Interviewer: How does an antibody grip a surface where a row of acidic side chains lies beside a hydrophobic patch and some basic residues? That is the problem posed by this site on a bacterial DUF433 domain-containing protein.

The target sequence is: MENINLKTLIERITLNADVCHGKPTIRNMRYPVDMILDLLASGMSFDEIKEDYPSIEDADILACLAFASRLTQVKTIQRLVV

The starting antibody Fv, numbered sequentially along each chain, is: VH: EVQLVESGGGLIQPGGSLRLSCAASGLTKGILAMSWVRQAPGKGLEWVSVIYEQGNTNYADSVKGRFTISRDNSKNTLYLQMNSLRAEDTAVYYCARGRTLRSSWGQGTLVTVSS VL: DIQMTQSPSSLSASVGDRVTITCQASQDIYDQLNWYQQKPGKAPKLLIYDASRLHTGVPSRFSGSGSGTDFTFTISSLQPEDIATYYCQQAYVLPLTFGQGTRLEIK

Folding the sequences together gives this model.
């Protein structure tokens, strides 16, 4: 398993108003980050996700996790949206 | 390359039970997510169930509590145990690779539920 | 559950015609839509995935477009071998759901 830098992973997450209504997506592809996280939460393995979505790489799935991890560390944003 | 062959279909009376099998060959990573889809004669397609590599499952409401999806990884075989069969379960049953149904499909096995 | 509505239910066209089939989802499915071709006695065959991406080995006369709730499938120049029933299917959430199908015939 490669040693993957979290900053480099997060660069795979894109915000583009013209893609998926501006939601966070993977490399400007039409795969919203929340969809990938929901697939993982349903118990799908990385290999199962890649079989169904062949354009997705292991690093893309890890990027979604890194993005979610960063969001849980931001207190100011949580307070504003709640 | 990946081939899926369904078997176990036939004629059964309402209330009866039947077990379908789907033998997989040509797999490079063993069994991952596998699904059942059915098509009543002259009708459209209906998703039935999925099983994932970790063993978790989901079912269509129309079959929940009556059908059980399972697999035997040592035989590369997917199963569908169908209990309490009803006339509306009459269909060709396909197995398919993956959750999204965008990969290999079998050729189907016919299940007829009739008195 | 997400309902998928196809139009038309059936259609006749001549060889060389441009054929268009539409599919509407009852909820936003982004671009998580597949198009299938099914010939009698056969399993469905994937043509288009992610609304617009051509599956490997599928002729370029087939295409798809749309996102959100409204999707279009097009055959740019109909061939005799394209006689089949066509289905859309949302791949976004379980239960996966299909359109009712569009039966395509050659005049």

Designer: It has to satisfy the charges while covering the nonpolar parts. Every structure and binding outcome here is computed, not measured. At the start, the heavy-chain loops face target Asp47, Glu48, Glu51 and Asp52 and the neighbouring Leu39 and Met44. The light-chain loops meet target Lys23, Arg30, Tyr31 and Met35.

Interviewer: What happens in the first round, with heavy-chain Lys29Asn/Asn56Asp?

Designer: Predicted affinity falls. In the parent sequence, Lys29 in CDR-H1 forms a salt bridge with target Asp47, and Asn56 in CDR-H2 hydrogen-bonds to the backbone of target Ser42. The variant has no reliable pose. Removing a positive charge and adding a negative one probably suits this acidic surface poorly, but the two effects cannot be separated.

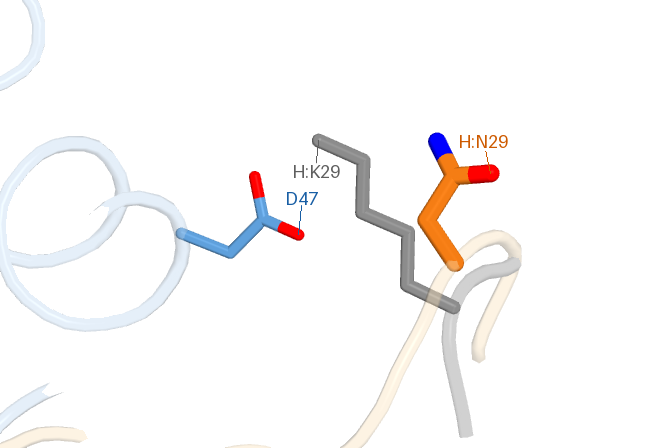
Heavy-chain Lys29Asn is overlaid on the parent pose near target Asp47, with the old side chain gray, the new one orange and target residues blue. Throughout, dashed lines are the polar contacts of just the one model drawn; a bond that most other predictions lack is treated as absent in the text.

Interviewer: What about light-chain Ser52Asp?

Designer: The modelled interaction gets stronger. Ser52 in CDR-L2 has no lasting contact, whereas aspartate forms a salt bridge with target Arg30. Light-chain Gln32 also gains a hydrogen bond to target Tyr53, while two contacts elsewhere disappear. The charge pairing may contribute, though it is not the only change. This swap enters the parent sequence.

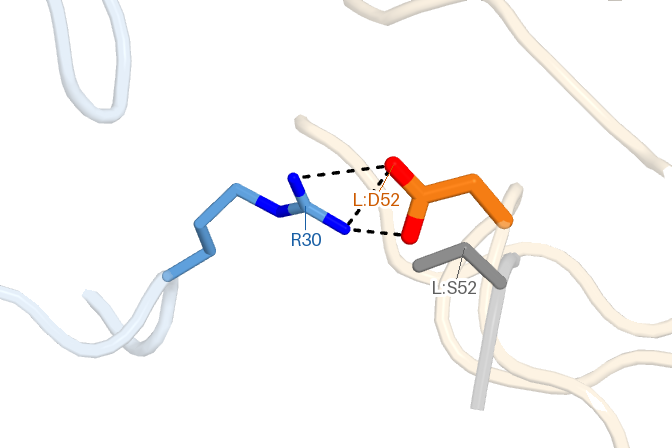
Light-chain Ser52Asp is shown with target Arg30.

Interviewer: And heavy-chain Asn58Tyr?

Designer: Predicted affinity rises, and the swap is kept. Asparagine at this CDR-H2 position makes no steady contact. Tyrosine rests against target Ser42 and hydrogen-bonds to its backbone, while heavy-chain Tyr52 trades contact with target Glu48 for Ser42 and Gly43. The longer side chain seems to bridge a gap that asparagine cannot.

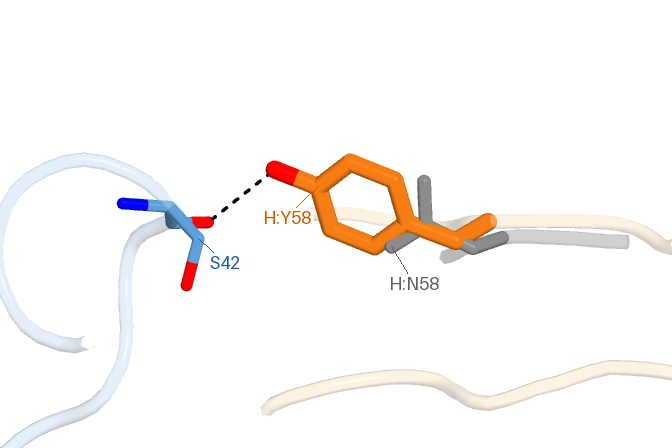
Heavy-chain Asn58Tyr is shown with target Ser42.

Interviewer: How does heavy-chain Arg99Tyr fare?

Designer: It weakens the modelled interaction, so arginine stays. Both residues at this CDR-H3 position lie against target Leu39 and Met44 and make a backbone hydrogen bond to target Asp52. The link from light-chain Gln32 to target Tyr53 is lost. Giving up a positive charge near the acidic row may also matter, but the local contacts do not explain the drop.

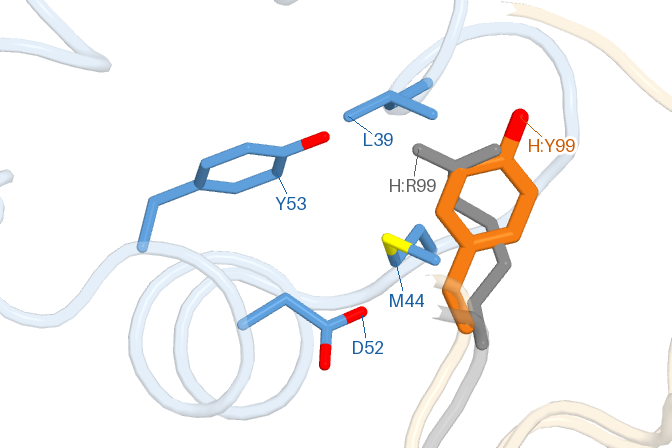
Heavy-chain Arg99Tyr is shown with target Leu39, Met44, Asp52 and Tyr53.

Interviewer: What comes of heavy-chain Glu53Ser/Ser103Arg?

Designer: Predicted affinity rises, and both swaps are carried forward. Glu53 in CDR-H2 hydrogen-bonds to target Ser45 but puts a negative charge close to target Glu48. Serine keeps the backbone bond to Glu48 and adds another hydrogen bond to it. In CDR-H3, Arg103 only grazes target Glu51 and Pro54. Relief of repulsion is a plausible cause, although neither swap is tested alone.

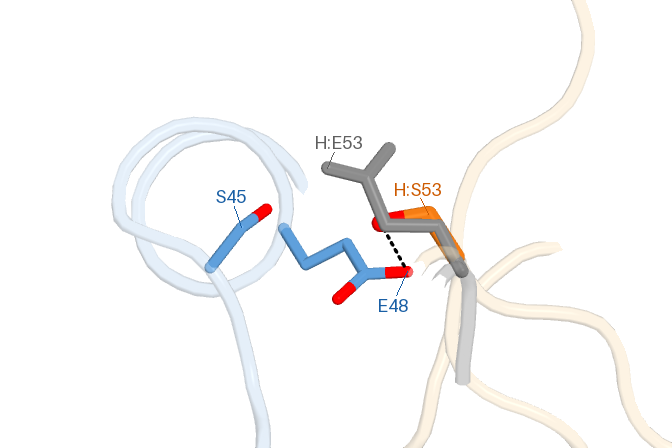
Heavy-chain Glu53Ser is shown with target Ser45 and Glu48.

Interviewer: Where does heavy-chain Ala33Arg/Tyr58Arg lead?

Designer: To a much weaker modelled interaction, with no dependable pose. In the parent sequence, Ala33 in CDR-H1 sits against target Glu48 and bonds to it through the backbone. Arginine may be too bulky there, and the other swap removes the tyrosine that engages target Ser42. Either could undo any benefit from extra positive charge.

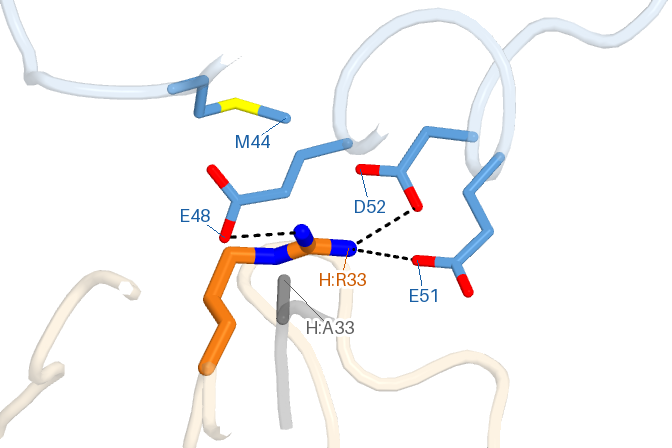
Heavy-chain Ala33Arg is shown with target Met44, Glu48, Glu51 and Asp52.

Interviewer: Next is heavy-chain Tyr52Ser/Arg99Lys.

Designer: Predicted affinity falls sharply, and the variant cannot be placed with confidence. Tyr52 normally covers target Ser42, Gly43 and Met44, and Arg99 covers Leu39 and Met44. Serine is far smaller than tyrosine, and lysine keeps the charge without arginine's broad, flat end. Together they probably leave the patch around Met44 poorly covered.

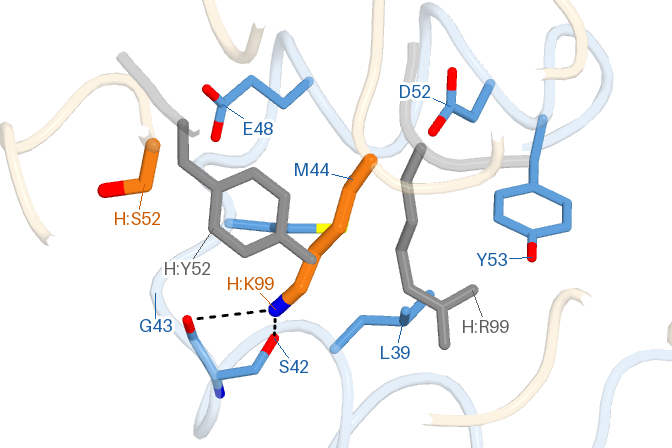
Heavy-chain Tyr52Ser/Arg99Lys is shown with target residues including Leu39, Ser42, Gly43 and Met44.

Interviewer: What does heavy-chain Ala33Asn do by itself?

Designer: The modelled interaction gets weaker. Asparagine retains alanine's contacts with target Glu48 and adds a hydrogen bond to target Asp52, but heavy-chain Thr100 loses its backbone bond to that same aspartate. One bond apparently displaces another. Taken with the arginine variant, this suggests that position 33 is best left small.

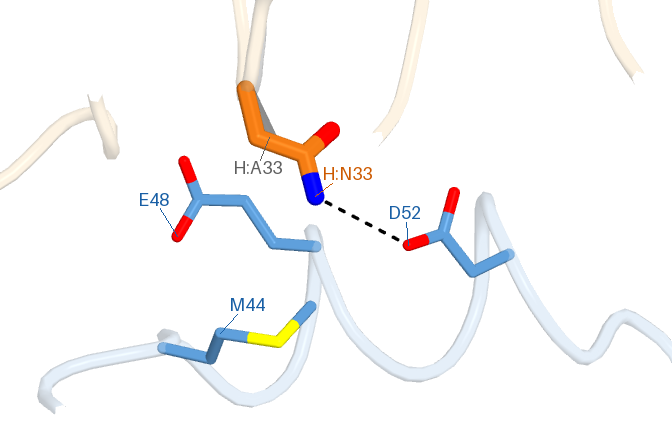
Heavy-chain Ala33Asn is shown with target Met44, Glu48 and Asp52.

Interviewer: And heavy-chain Asn56Arg/Gly98Ala?

Designer: Predicted affinity rises, so both join the parent sequence. Arg56 gives up asparagine's bond to target Ser42 and merely brushes Ala41 and Ser42. In CDR-H3, Ala98 packs against target Glu51, which glycine hardly reaches. Heavy-chain Arg102 gains packing against target Asp52 and Pro54, and Arg103 against Glu51, though Thr100 leaves target Tyr53. The methyl group may steady the loop, or the added charge may help.

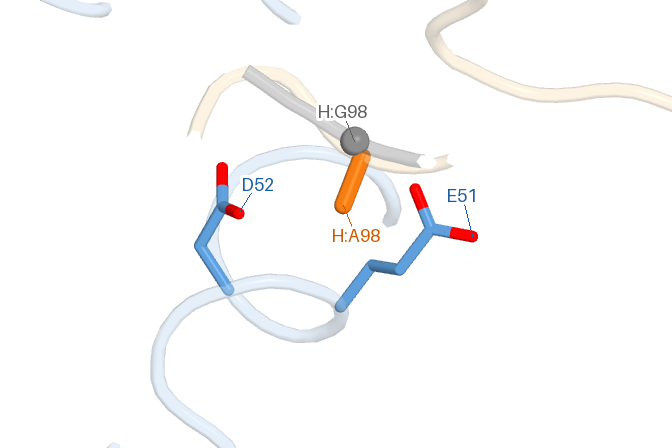
Heavy-chain Gly98Ala is shown with target Glu51 and Asp52.

Interviewer: What about heavy-chain Tyr52Phe with light-chain Asp31Gln?

Designer: Predicted affinity is essentially unchanged, and the parent sequence stands. Phenylalanine covers the same target residues as tyrosine, plus Glu48. In CDR-L1, glutamine replaces a salt bridge to target Arg30 with a hydrogen bond. Each seems a fair substitute, though opposing effects could be cancelling.

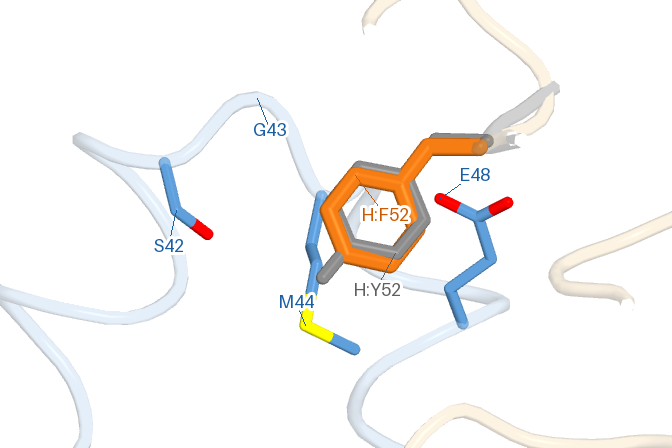
Heavy-chain Tyr52Phe is shown with target Ser42, Gly43, Met44 and Glu48.

Interviewer: How does light-chain Asp52Gln turn out?

Designer: The modelled interaction holds about level, and aspartate is retained. Glutamine loses the salt bridge to target Arg30, and light-chain Asp50 loses its backbone bond to that residue. However, light-chain Arg53 no longer sits close to Arg30, which may compensate by easing repulsion. The salt bridge looks dispensable here, so it may not explain the earlier gain over serine.

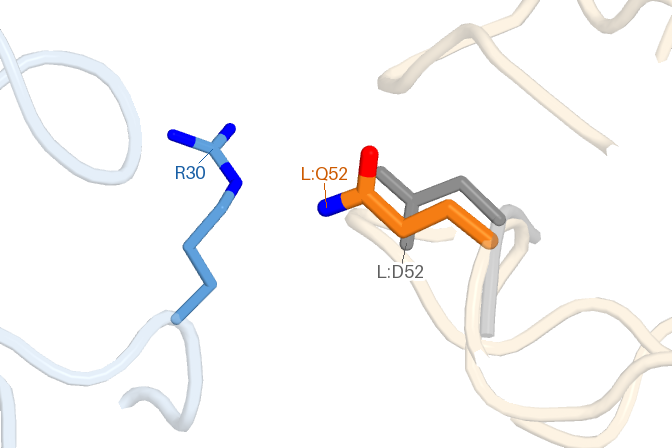
Light-chain Asp52Gln is shown with target Arg30.

Interviewer: What follows from heavy-chain Leu32Ile/Tyr52Phe?

Designer: Predicted affinity falls. Leu32 in CDR-H1 touches target Asp47, Glu48 and Glu51, while isoleucine misses Asp47. Heavy-chain Lys29 loses its salt bridge, and Ala98 and Arg103 stop packing against Glu51, although Arg103 gains a salt bridge to it. Phe52 keeps tyrosine's contacts, so isoleucine's branching near the backbone is the likelier cause, though it is not isolated.

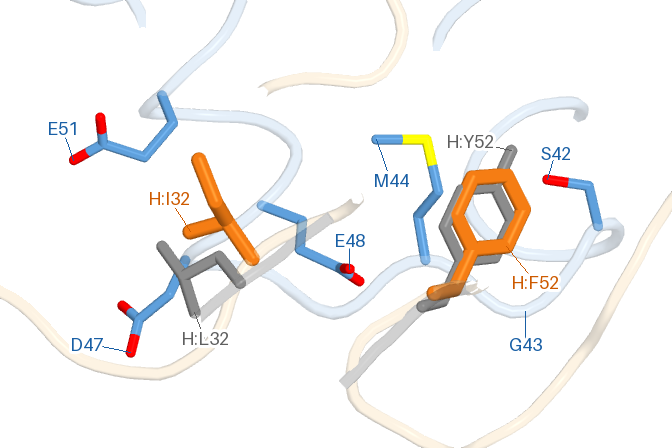
Heavy-chain Leu32Ile/Tyr52Phe is shown with target Ser42, Gly43, Met44, Asp47, Glu48 and Glu51.

Interviewer: And heavy-chain Arg97Tyr/Arg103Thr?

Designer: The modelled interaction gets far weaker, and no trustworthy pose emerges. In the parent sequence, both CDR-H3 arginines hold target Glu51, Arg97 by a salt bridge and Arg103 by packing and a hydrogen bond to its backbone. Two neutral replacements presumably leave that glutamate without a charged partner.

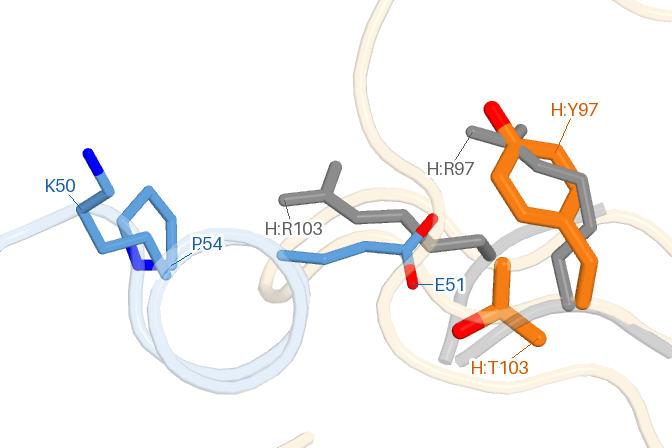
Heavy-chain Arg97Tyr/Arg103Thr is overlaid on the parent pose near target Lys50, Glu51 and Pro54.

Interviewer: What is the result of heavy-chain Arg99Phe/Thr100Glu?

Designer: A steep fall in predicted affinity, again with an uncertain pose. Thr100 normally hydrogen-bonds to target Asp52 through both backbone and side chain, and glutamate would bring a like charge to that spot. Phenylalanine also removes the charge at position 99, as tyrosine does. Both swaps could contribute.

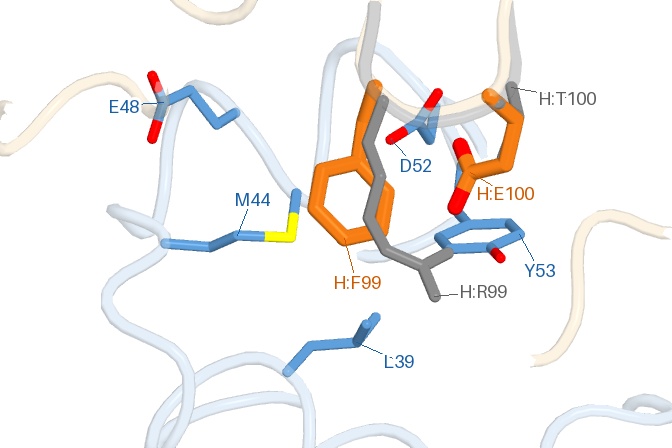
Heavy-chain Arg99Phe/Thr100Glu is overlaid on the parent pose near target Leu39, Met44, Glu48, Asp52 and Tyr53.

Interviewer: How about heavy-chain Gln54Gly/Arg102Phe?

Designer: The modelled interaction weakens greatly. Gln54 in CDR-H2 only skims target Gly43 and Ser45, whereas Arg102 bonds to the backbone of target Asp52 and lies against Asp52 and Pro54. Neither replacement keeps a steady contact, and other contacts shift, with heavy-chain Arg99 leaving target Leu39. Losing Arg102 looks the more costly, but glycine might also loosen its loop.

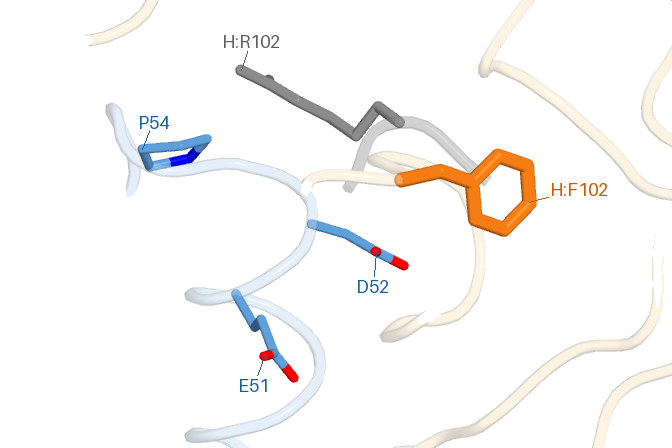
Heavy-chain Arg102Phe is shown with target Glu51, Asp52 and Pro54.

Interviewer: What does light-chain Tyr30Phe change?

Designer: Predicted affinity barely moves, and tyrosine stays. Phenylalanine at this CDR-L1 position loses the hydrogen bond to target Lys23, but still packs against Lys23 and Pro32 and adds Cys20. The hydroxyl appears optional as long as the ring remains.

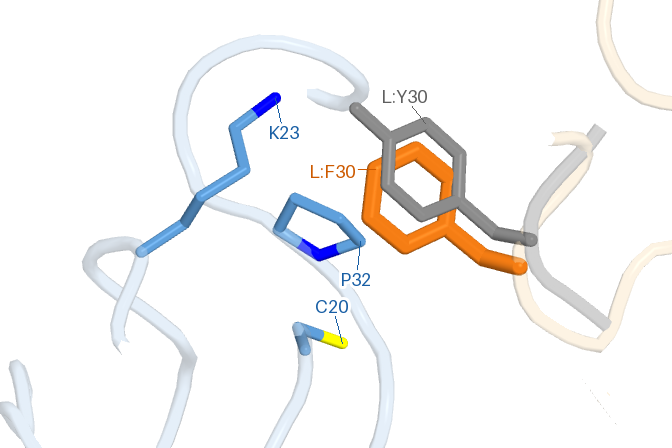
Light-chain Tyr30Phe is shown with target Cys20, Lys23 and Pro32.

Interviewer: Which design comes out best overall?

Designer: The one from round nine, carrying heavy-chain Glu53Ser/Asn56Arg/Asn58Tyr/Gly98Ala/Ser103Arg and light-chain Ser52Asp. Its predicted affinity is far above that of the start, and its interface is modelled with confidence.

Its sequence is: VH: EVQLVESGGGLIQPGGSLRLSCAASGLTKGILAMSWVRQAPGKGLEWVSVIYSQGRTYYADSVKGRFTISRDNSKNTLYLQMNSLRAEDTAVYYCARARTLRRSWGQGTLVTVSS VL: DIQMTQSPSSLSASVGDRVTITCQASQDIYDQLNWYQQKPGKAPKLLIYDADRLHTGVPSRFSGSGSGTDFTFTISSLQPEDIATYYCQQAYVLPLTFGQGTRLEIK

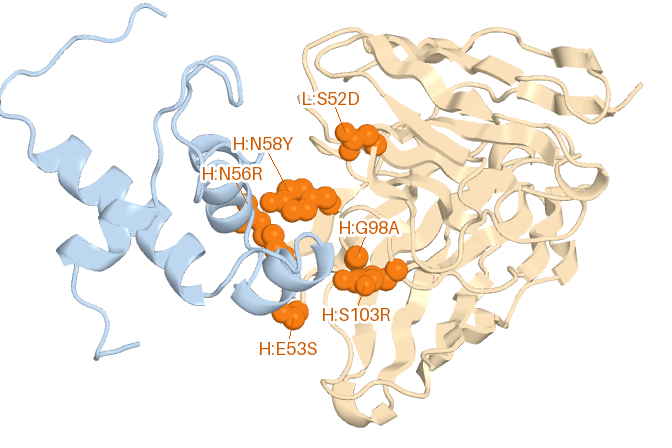
The final complex is shown with the target pale blue, the binder pale orange and the side chains that differ from the start as orange spheres.

Interviewer: So what does this target want from a binder?

Designer: The predictions favor well-placed positive charges and hydrogen-bond donors along its acidic row. That means heavy-chain Lys29 at target Asp47, Ser53 at Glu48, Arg97 and Arg103 at Glu51, and Thr100 and Arg102 at Asp52. They favor alanine at heavy-chain 33 and 98, leucine at 32, and broad side chains over target Leu39 to Met44, namely an aromatic ring at heavy-chain 52, Tyr58 and Arg99.

The light-chain side looks more tolerant. Either tyrosine or phenylalanine serves at position 30, and aspartate or glutamine at 31 and 52, near target Arg30. The changes to avoid, on these predictions, are adding acids on the heavy-chain face, removing CDR-H3 arginines and enlarging heavy-chain position 33.